Client: My target is glutaredoxin from Sanguibacter gelidistatuariae: MVGTSAQTNRGDHVTTPTAPALTVTVVTANACHHCHDAIDVLMKNALSYQIDVREVPSSCAEGRELIATHRPPMSPLVLINGEYFSSGRLPRKKLRDYLNAHATPVVVDSDLTPQAARHHG

My starting nanobody is: QVKLQESGGGLVQPGESLTLSCAVSVRLDSILKVGWYRQAPGKQREMVASIIVGGSREYLDSVKGRFTVSRDNTKNTVKLQMNSLKPEDTAIYYCNAVQRRGGRLREYWGQGTQVTVSS

Predicted complex (target, then binder):
């Protein structure tokens, strides 16, 4: 019963749309030197921006299809929301500029500033 | 809620080694970053080492080459191997975890474990 009688939503409804995280797909290969680097960089940025990182092995059906579609000259292939972003070593500046322009920042509930980032301590 | 419990602290001589462990109450793959912080008396807490879910590690410059952070997914623990300990390393060491829940980052702290390196 409970929820059925609460159909009235007088100002206590959160109509704010959930800000979508960017989906970053990394199509990886075995023993891929640049693949570890790409995942690391993306996961560091997940501390600042709402991004969801998906690893897709090039050996699986989805990975093979993405490689066939985009024909990247090197691994990893990186897509953002399904669109080609880069291949090979993940370009840091291009990524930073893209995230600054298109990604929603995470909301920090407490001071999460790493101690190493504070003034000489 | 994520709970963190540190262990492995103690009193050692300069040049000796210790291994700190941080037991995490949830699967480590749900945690974006685990860090080790330390606070000596009268000083601000500082990051010593961290490891993110992707495997990348970061270290305070003064401990690079001496300290190694690692994770044990089987036991849901993160370890800090501390070699070549110096009196300057004397502090309370805290485990810290950062988890993303939707659009929010949530931070959790352990109670700390004392490391004392005699002079």
């Amino acid at each position: 019963m409970v929820g059925t009688s609460a159909q009235t939503n007088r100002g206590d409804h959160v109509t704010t749309p959930t800000a979508p995280a960017l989906t970053v797909t990394v199509v990886t290969a075995n023993a891929c030197h640049h693949c570890h680097d790409a995942i690391d960089v993306l996961m560091k940025n997940a501390l600042s921006y709402q991004i969801d990182v998906r690893e897709v092995p090039s050996s699986c059906a989805e990975g093979r299809e993405l490689i066939a579609t985009h024909r990247p000259p090197m691994s990893p292939l990186v897509l953002i929301n399904g669109e080609y972003f880069s291949s090979g070593r993940l370009p840091r500046k291009k990524l930073r500029d893209y995230l600054n322009a298109h990604a929603t920042p995470v909301v920090v509930d407490s001071d999460l500033t790493p101690q190493a980032a504070r003034h000489h301590g | 809620q994520v709970k963190l419990q540190e262990s492995g602290g103690g009193l050692v001589q300069p040049g000796e080694s210790l291994t700190l462990s941080c037991a995490v109450s949830v699967r480590l793959d749900s945690i974006l970053k685990v860090g080790w912080y330390r606070q000596a008396p009268g000083k601000q807490r500082e990051m010593v080492a961290s490891i993110i879910v992707g495997g990348s590690r970061e270290y305070l410059d003064s401990v690079k080459g001496r300290f190694t952070v690692s994770r044990d997914n089987t036991k849901n623990t993160v370890k800090l191997q501390m070699n070549s300990l110096k009196p300057e390393d004397t502090a309370i060491y805290y485990c810290n975890a950062v988890q993303r829940r939707g659009g929010r980052l949530r931070e959790y702290w352990g109670q700390g474990t004392q490391v004392t390196v005699s002079s």

How does it sit?

Consultant: Numbering sequentially along each chain, the binder's L32 and K33 in CDR1, and I52, V53 and S56 in CDR2, rest on a target helix bearing M43, K44, A46 and L47. CDR3 pairs its backbone with the target strand at V107 and D109, while its arginines form salt bridges with target D52 and D109. All structures and effects here are computer predictions, with no binding measured.

Client: Suppose the binder has G to L at position 54. Is it a poorer binder?

Consultant: No, it is predicted to be about as good. Glycine grazes target D40, while leucine only brushes I39 and M43, and binder K33 and V53 lose contacts. Glycine stays.

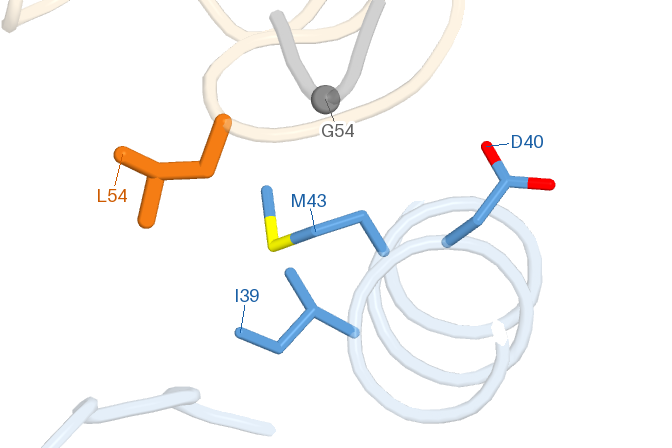
G to L at position 54 near target I39, D40 and M43, with the old side chain gray, the new orange and target residues blue. Each close-up shows one of several predicted models, with close polar atoms joined by dashes; the text goes by what most predictions agree on, which may be fewer bonds.

Client: Does G to S at position 54 damage the interface?

Consultant: No, predicted binding benefits greatly. The binder repositions, and serine nestles against target I39, D40 and M43, hydrogen bonding to D40. A small hydroxyl group seems to suit this spot beside a carboxylate. This becomes the best design so far.

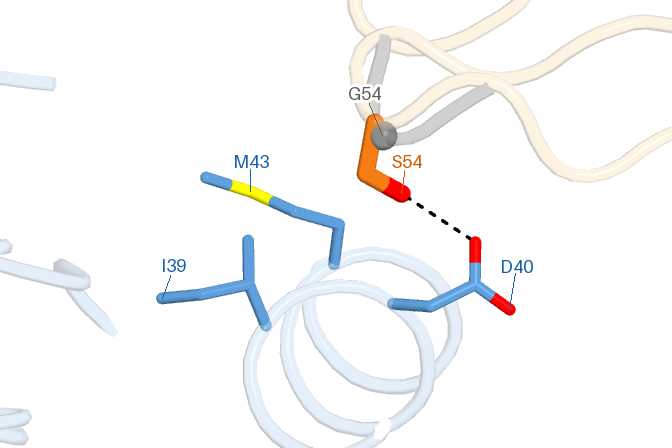
G to S at position 54 beside target I39, D40 and M43, with the old binder overlaid on the new pose.

Client: Do S to L at position 56 and V to F at position 98 reinforce the interaction?

Consultant: Yes, it is predicted to strengthen. Position 56 trades a hydrogen bond to target K44 for contact with D40, position 98 leaves target L47 to graze V108, and binder I52 gains target M43. Better packing along the helix may explain it, though neither mutation is isolated. Both carry forward.

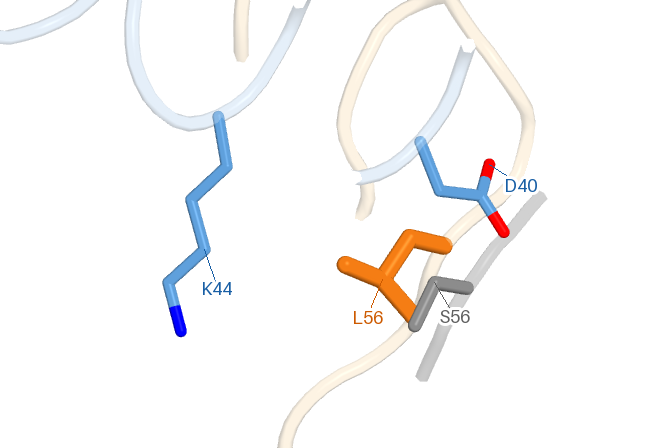
S to L at position 56, with target D40 and K44.

Client: What do S to D at position 54 and F to L at position 98 do to affinity?

Consultant: They reduce predicted affinity sharply. Position 54 loses its hold on the helix, and L98 only skims target L47. Repulsion between the new aspartate and target D40 is plausible, but either mutation could contribute. Both are dropped.

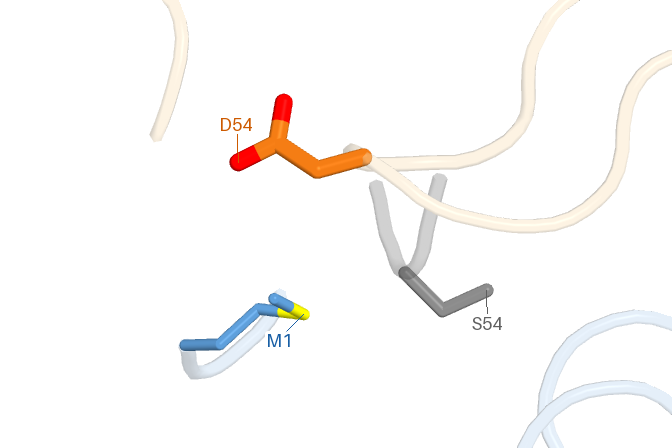
S to D at position 54 near target M1, with the old binder overlaid on the new pose.

Client: Which binds more tightly, the best design so far or one with L to T at position 56 and L to I at position 105?

Consultant: The best design so far, by a wide predicted margin. T56 adds a hydrogen bond to target D40, but binder I52 and S54 lose packing on the helix. I105 keeps leucine's backbone bonds but loses target V108. Shape may matter at either position.

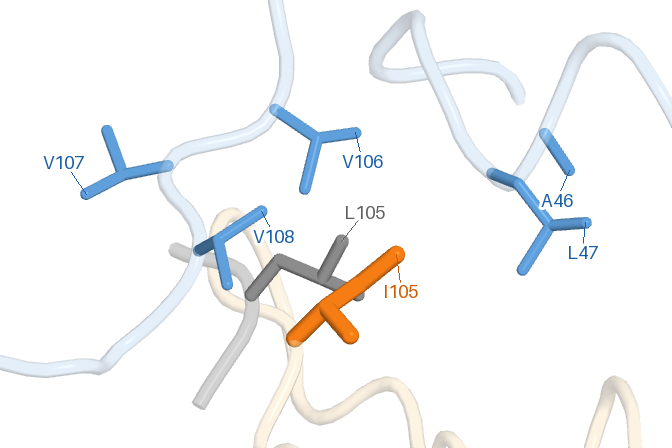
L to I at position 105, with target A46, L47, V106, V107 and V108.

Client: Suppose it has S to P at position 54 and E to N at position 58. Is it poorer?

Consultant: Yes, much poorer in the model, so neither stays. The binder moves, and both positions disengage. Proline lacks the hydroxyl that bonded to target D40, and asparagine lacks the charge for glutamate's salt bridge with target K44.

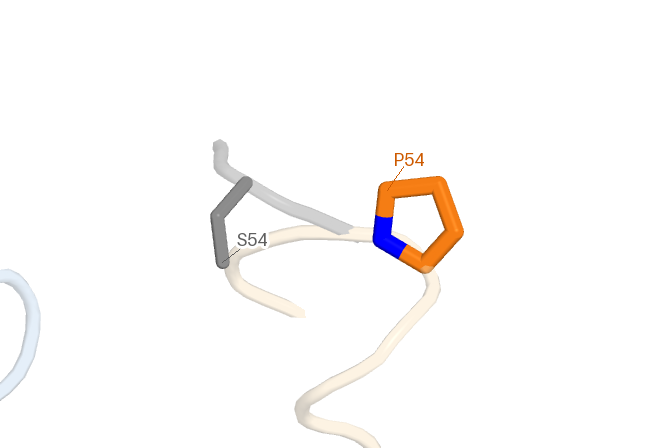
S to P at position 54, with the old binder overlaid on the new pose and no target residue close enough to draw.

Client: Do I to L at position 52 and G to Q at position 103 harm the interface?

Consultant: No, binding is expected to hold. Leucine covers target M43 and K44 as isoleucine did, while Q103 exchanges a backbone bond to target V107 for contact with Q50. With no clear gain, neither is kept.

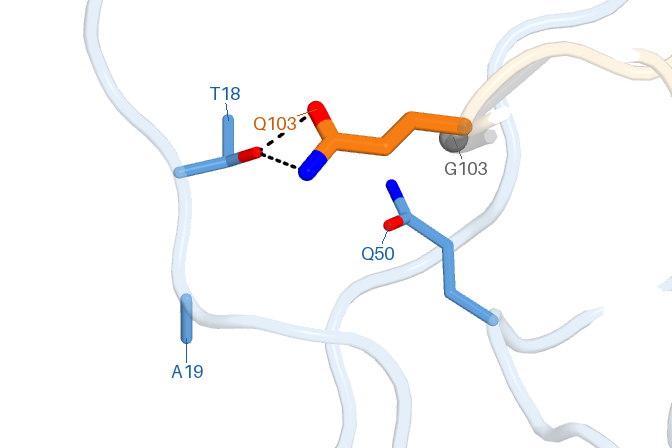
G to Q at position 103, with target T18, A19 and Q50.

Client: Is the interaction reinforced by R to D at position 100?

Consultant: No, it is predicted to be badly undermined. Arginine touches target Q50, hydrogen bonds to the I51 backbone and forms a salt bridge with D52. Aspartate does none of this, probably because it is short and shares D52's charge. Binder G103 also loses its backbone bond. Arginine stays.

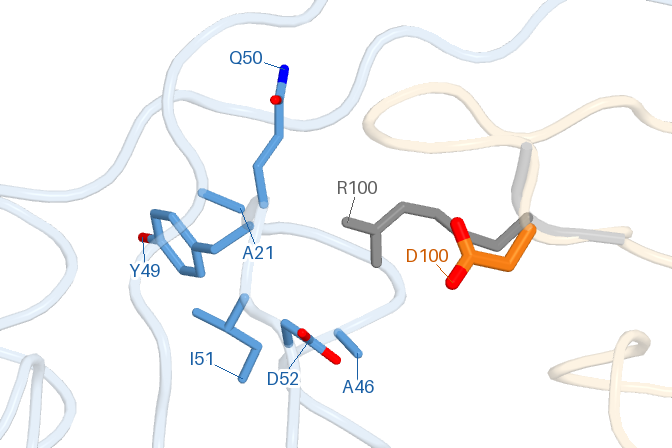
R to D at position 100, with target Q50, I51 and D52.

Client: What does Y to R at position 108 do to affinity?

Consultant: It leaves predicted affinity about the same. Arginine lies against target D111, which tyrosine only grazed, but forms no salt bridge. The best design so far is unchanged.

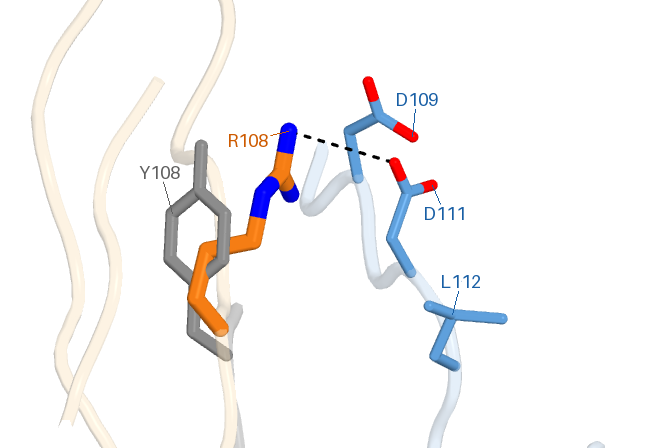
Y to R at position 108, with target D109, D111 and L112.

Client: Which binds more tightly, G to S at position 103 or the best design so far?

Consultant: Neither; they look equivalent in the prediction. Both residues bond to target V107 through the backbone, so the hydroxyl apparently adds nothing. Glycine remains.

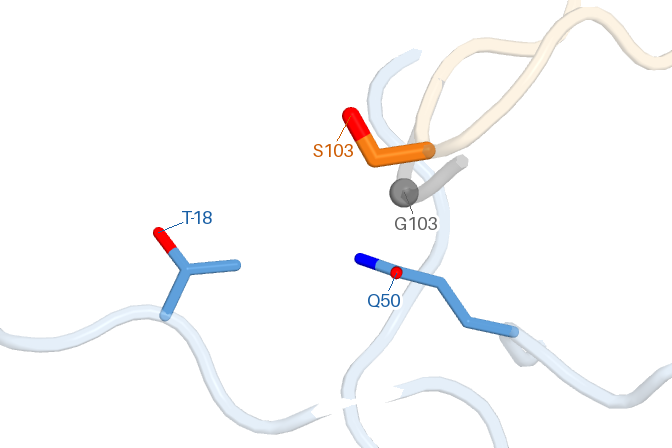
G to S at position 103, with target T18 and Q50.

Client: Suppose it has I to Y at position 52 and E to R at position 58. Is it poorer?

Consultant: Yes, far poorer by prediction, and the binder cannot be placed reliably. Tyrosine might crowd target M43 and K44, and arginine might repel K44, its position's former salt bridge partner, but that is conjecture. Both are discarded.

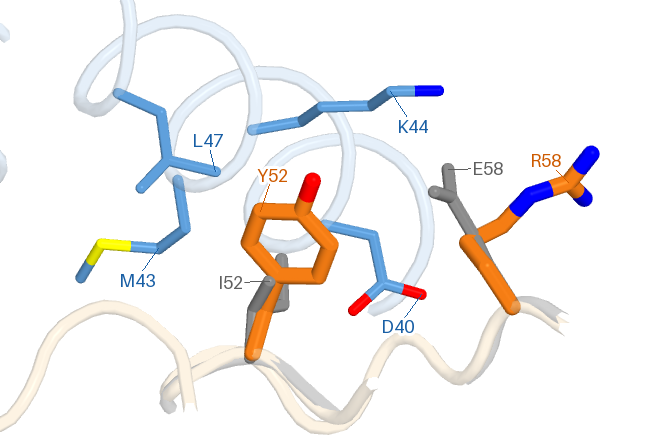
I to Y at position 52 and E to R at position 58, overlaid on the earlier pose beside target D40, M43, K44 and L47.

Client: Do S to D at position 54 and R to G at position 104 damage the interface?

Consultant: Yes, predicted binding suffers heavily, again without a trustworthy arrangement. The pair removes the side chains that bonded to target D40 and D109, and their effects cannot be separated. Neither is kept.

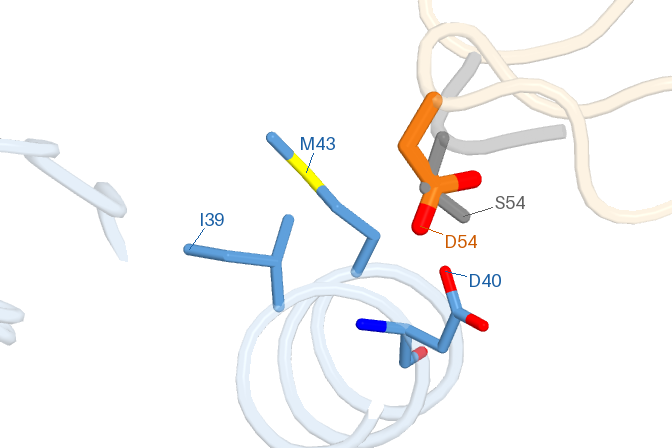
S to D at position 54, with target I39, D40 and M43.

Client: Do G to P at position 103 and Y to R at position 108 reinforce the interaction?

Consultant: Yes, the model has it strengthened. P103 keeps the backbone bond to target V107. R108 lies against target D111 and engages D109 through a backbone hydrogen bond and a salt bridge, while binder R104 loses its own bridge there. R108 alone made little difference, so proline may stiffen the loop helpfully, by itself or together with arginine. This is now the best design so far.

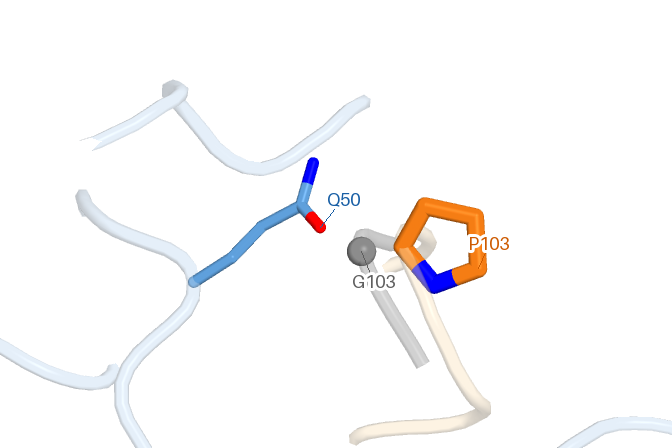
G to P at position 103 near target Q50, with the old binder overlaid on the new pose.

Client: What do I to K at position 52 and R to T at position 101 do to affinity?

Consultant: They cut predicted affinity steeply and are dropped. Lysine loses isoleucine's snug fit against target M43 and K44, the binder shifts, and its S54 loses packing. Position 101 has no lasting contact either way, so suspicion falls on placing a positive charge beside target K44.

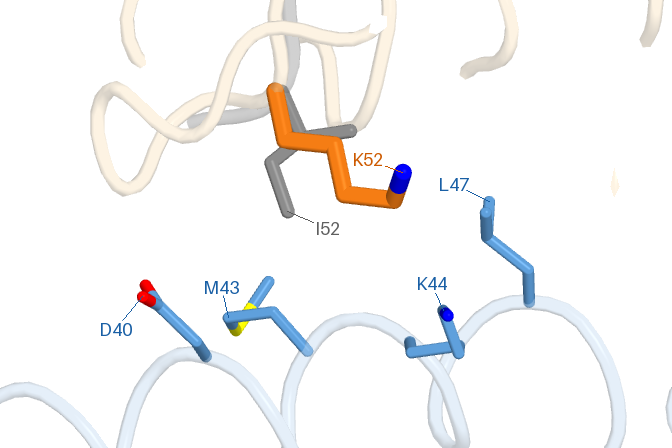
I to K at position 52, with target D40, M43, K44 and L47.

Client: Which binds more tightly, L to N at position 105 or the best design so far?

Consultant: The best design so far is predicted to be far tighter. Asparagine keeps the strand pairing, but replaces leucine's hydrophobic contact with target L47 with a hydrogen bond to its backbone. Other contacts come and go. This nonpolar patch apparently prefers a nonpolar partner.

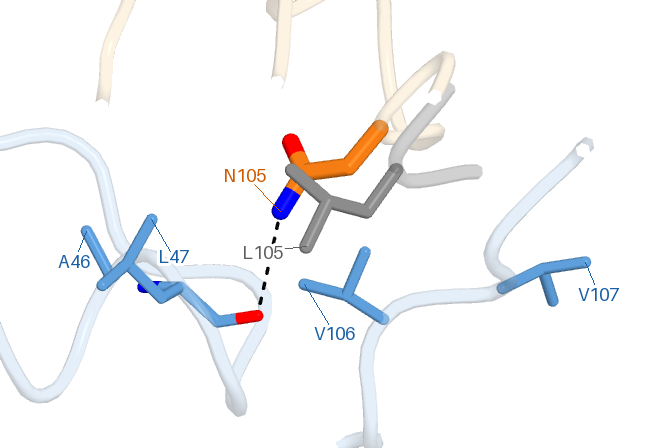
L to N at position 105, with target A46, L47, V106 and V107.

Client: Suppose it has L to M at position 56 and R to E at position 100. Is it poorer?

Consultant: Yes, predicted binding is much poorer, and neither stays. M56 keeps target D40 but loses K44, and the binder shifts. E100 loses hold of target Q50, I51 and D52, echoing aspartate and suggesting that negative charge is unwelcome there.

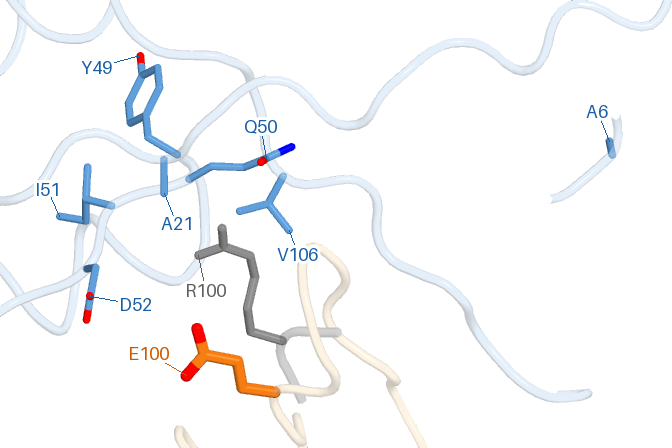
R to E at position 100, with target Q50, I51 and D52.

Client: Do S to M at position 54 and R to N at position 104 harm the interface?

Consultant: Yes, binding is expected to suffer greatly. Methionine keeps only target I39, losing the bond to D40. N104 adds hydrogen bonds to target Q50 and V107, but the binder moves and its R100 loses the bridge to target D52. Both are dropped.

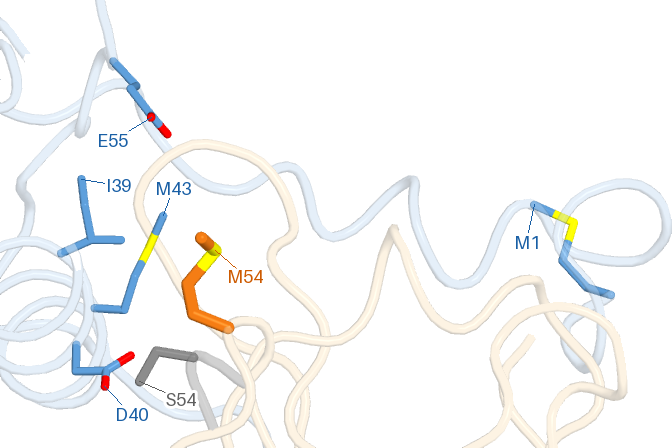
S to M at position 54, with target I39, D40 and M43.

Client: Which design is best overall?

Consultant: The one carrying S54, L56, F98, P103 and R108, with a confidently modelled interface and far better predicted binding than the start: QVKLQESGGGLVQPGESLTLSCAVSVRLDSILKVGWYRQAPGKQREMVASIIVSGLREYLDSVKGRFTVSRDNTKNTVKLQMNSLKPEDTAIYYCNAFQRRGPRLRERWGQGTQVTVSS

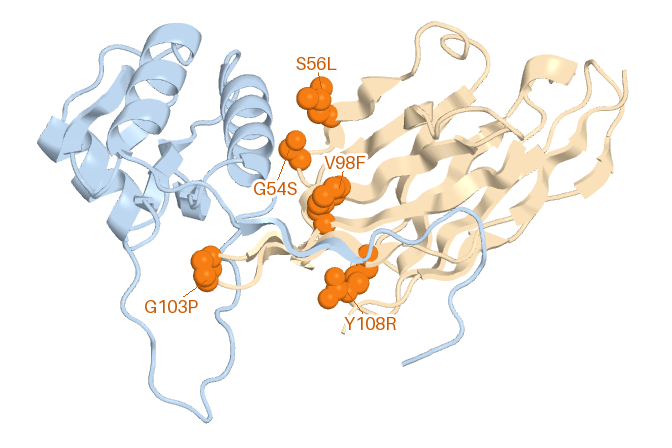
The final complex, with the target pale blue, the binder pale orange and side chains differing from the start as orange spheres.

Client: What does this target want from a binder?

Consultant: Along the target helix, the predictions favor a small hydrogen-bonding serine at binder position 54 for D40, aliphatic residues at 52 and 56, and glutamate at 58 facing K44. In CDR3, they favor arginine at 100 for target D52, leucine at 105 against target L47 and V106, and backbone pairing with target V107 to D111, supported by P103 and R108 together.

They disfavor acidic residues at 100 and asparagine at 105. Less certainly, since these came in pairs, they argue against aspartate, proline or methionine at 54, tyrosine or lysine at 52, and giving up the negative charge at 58.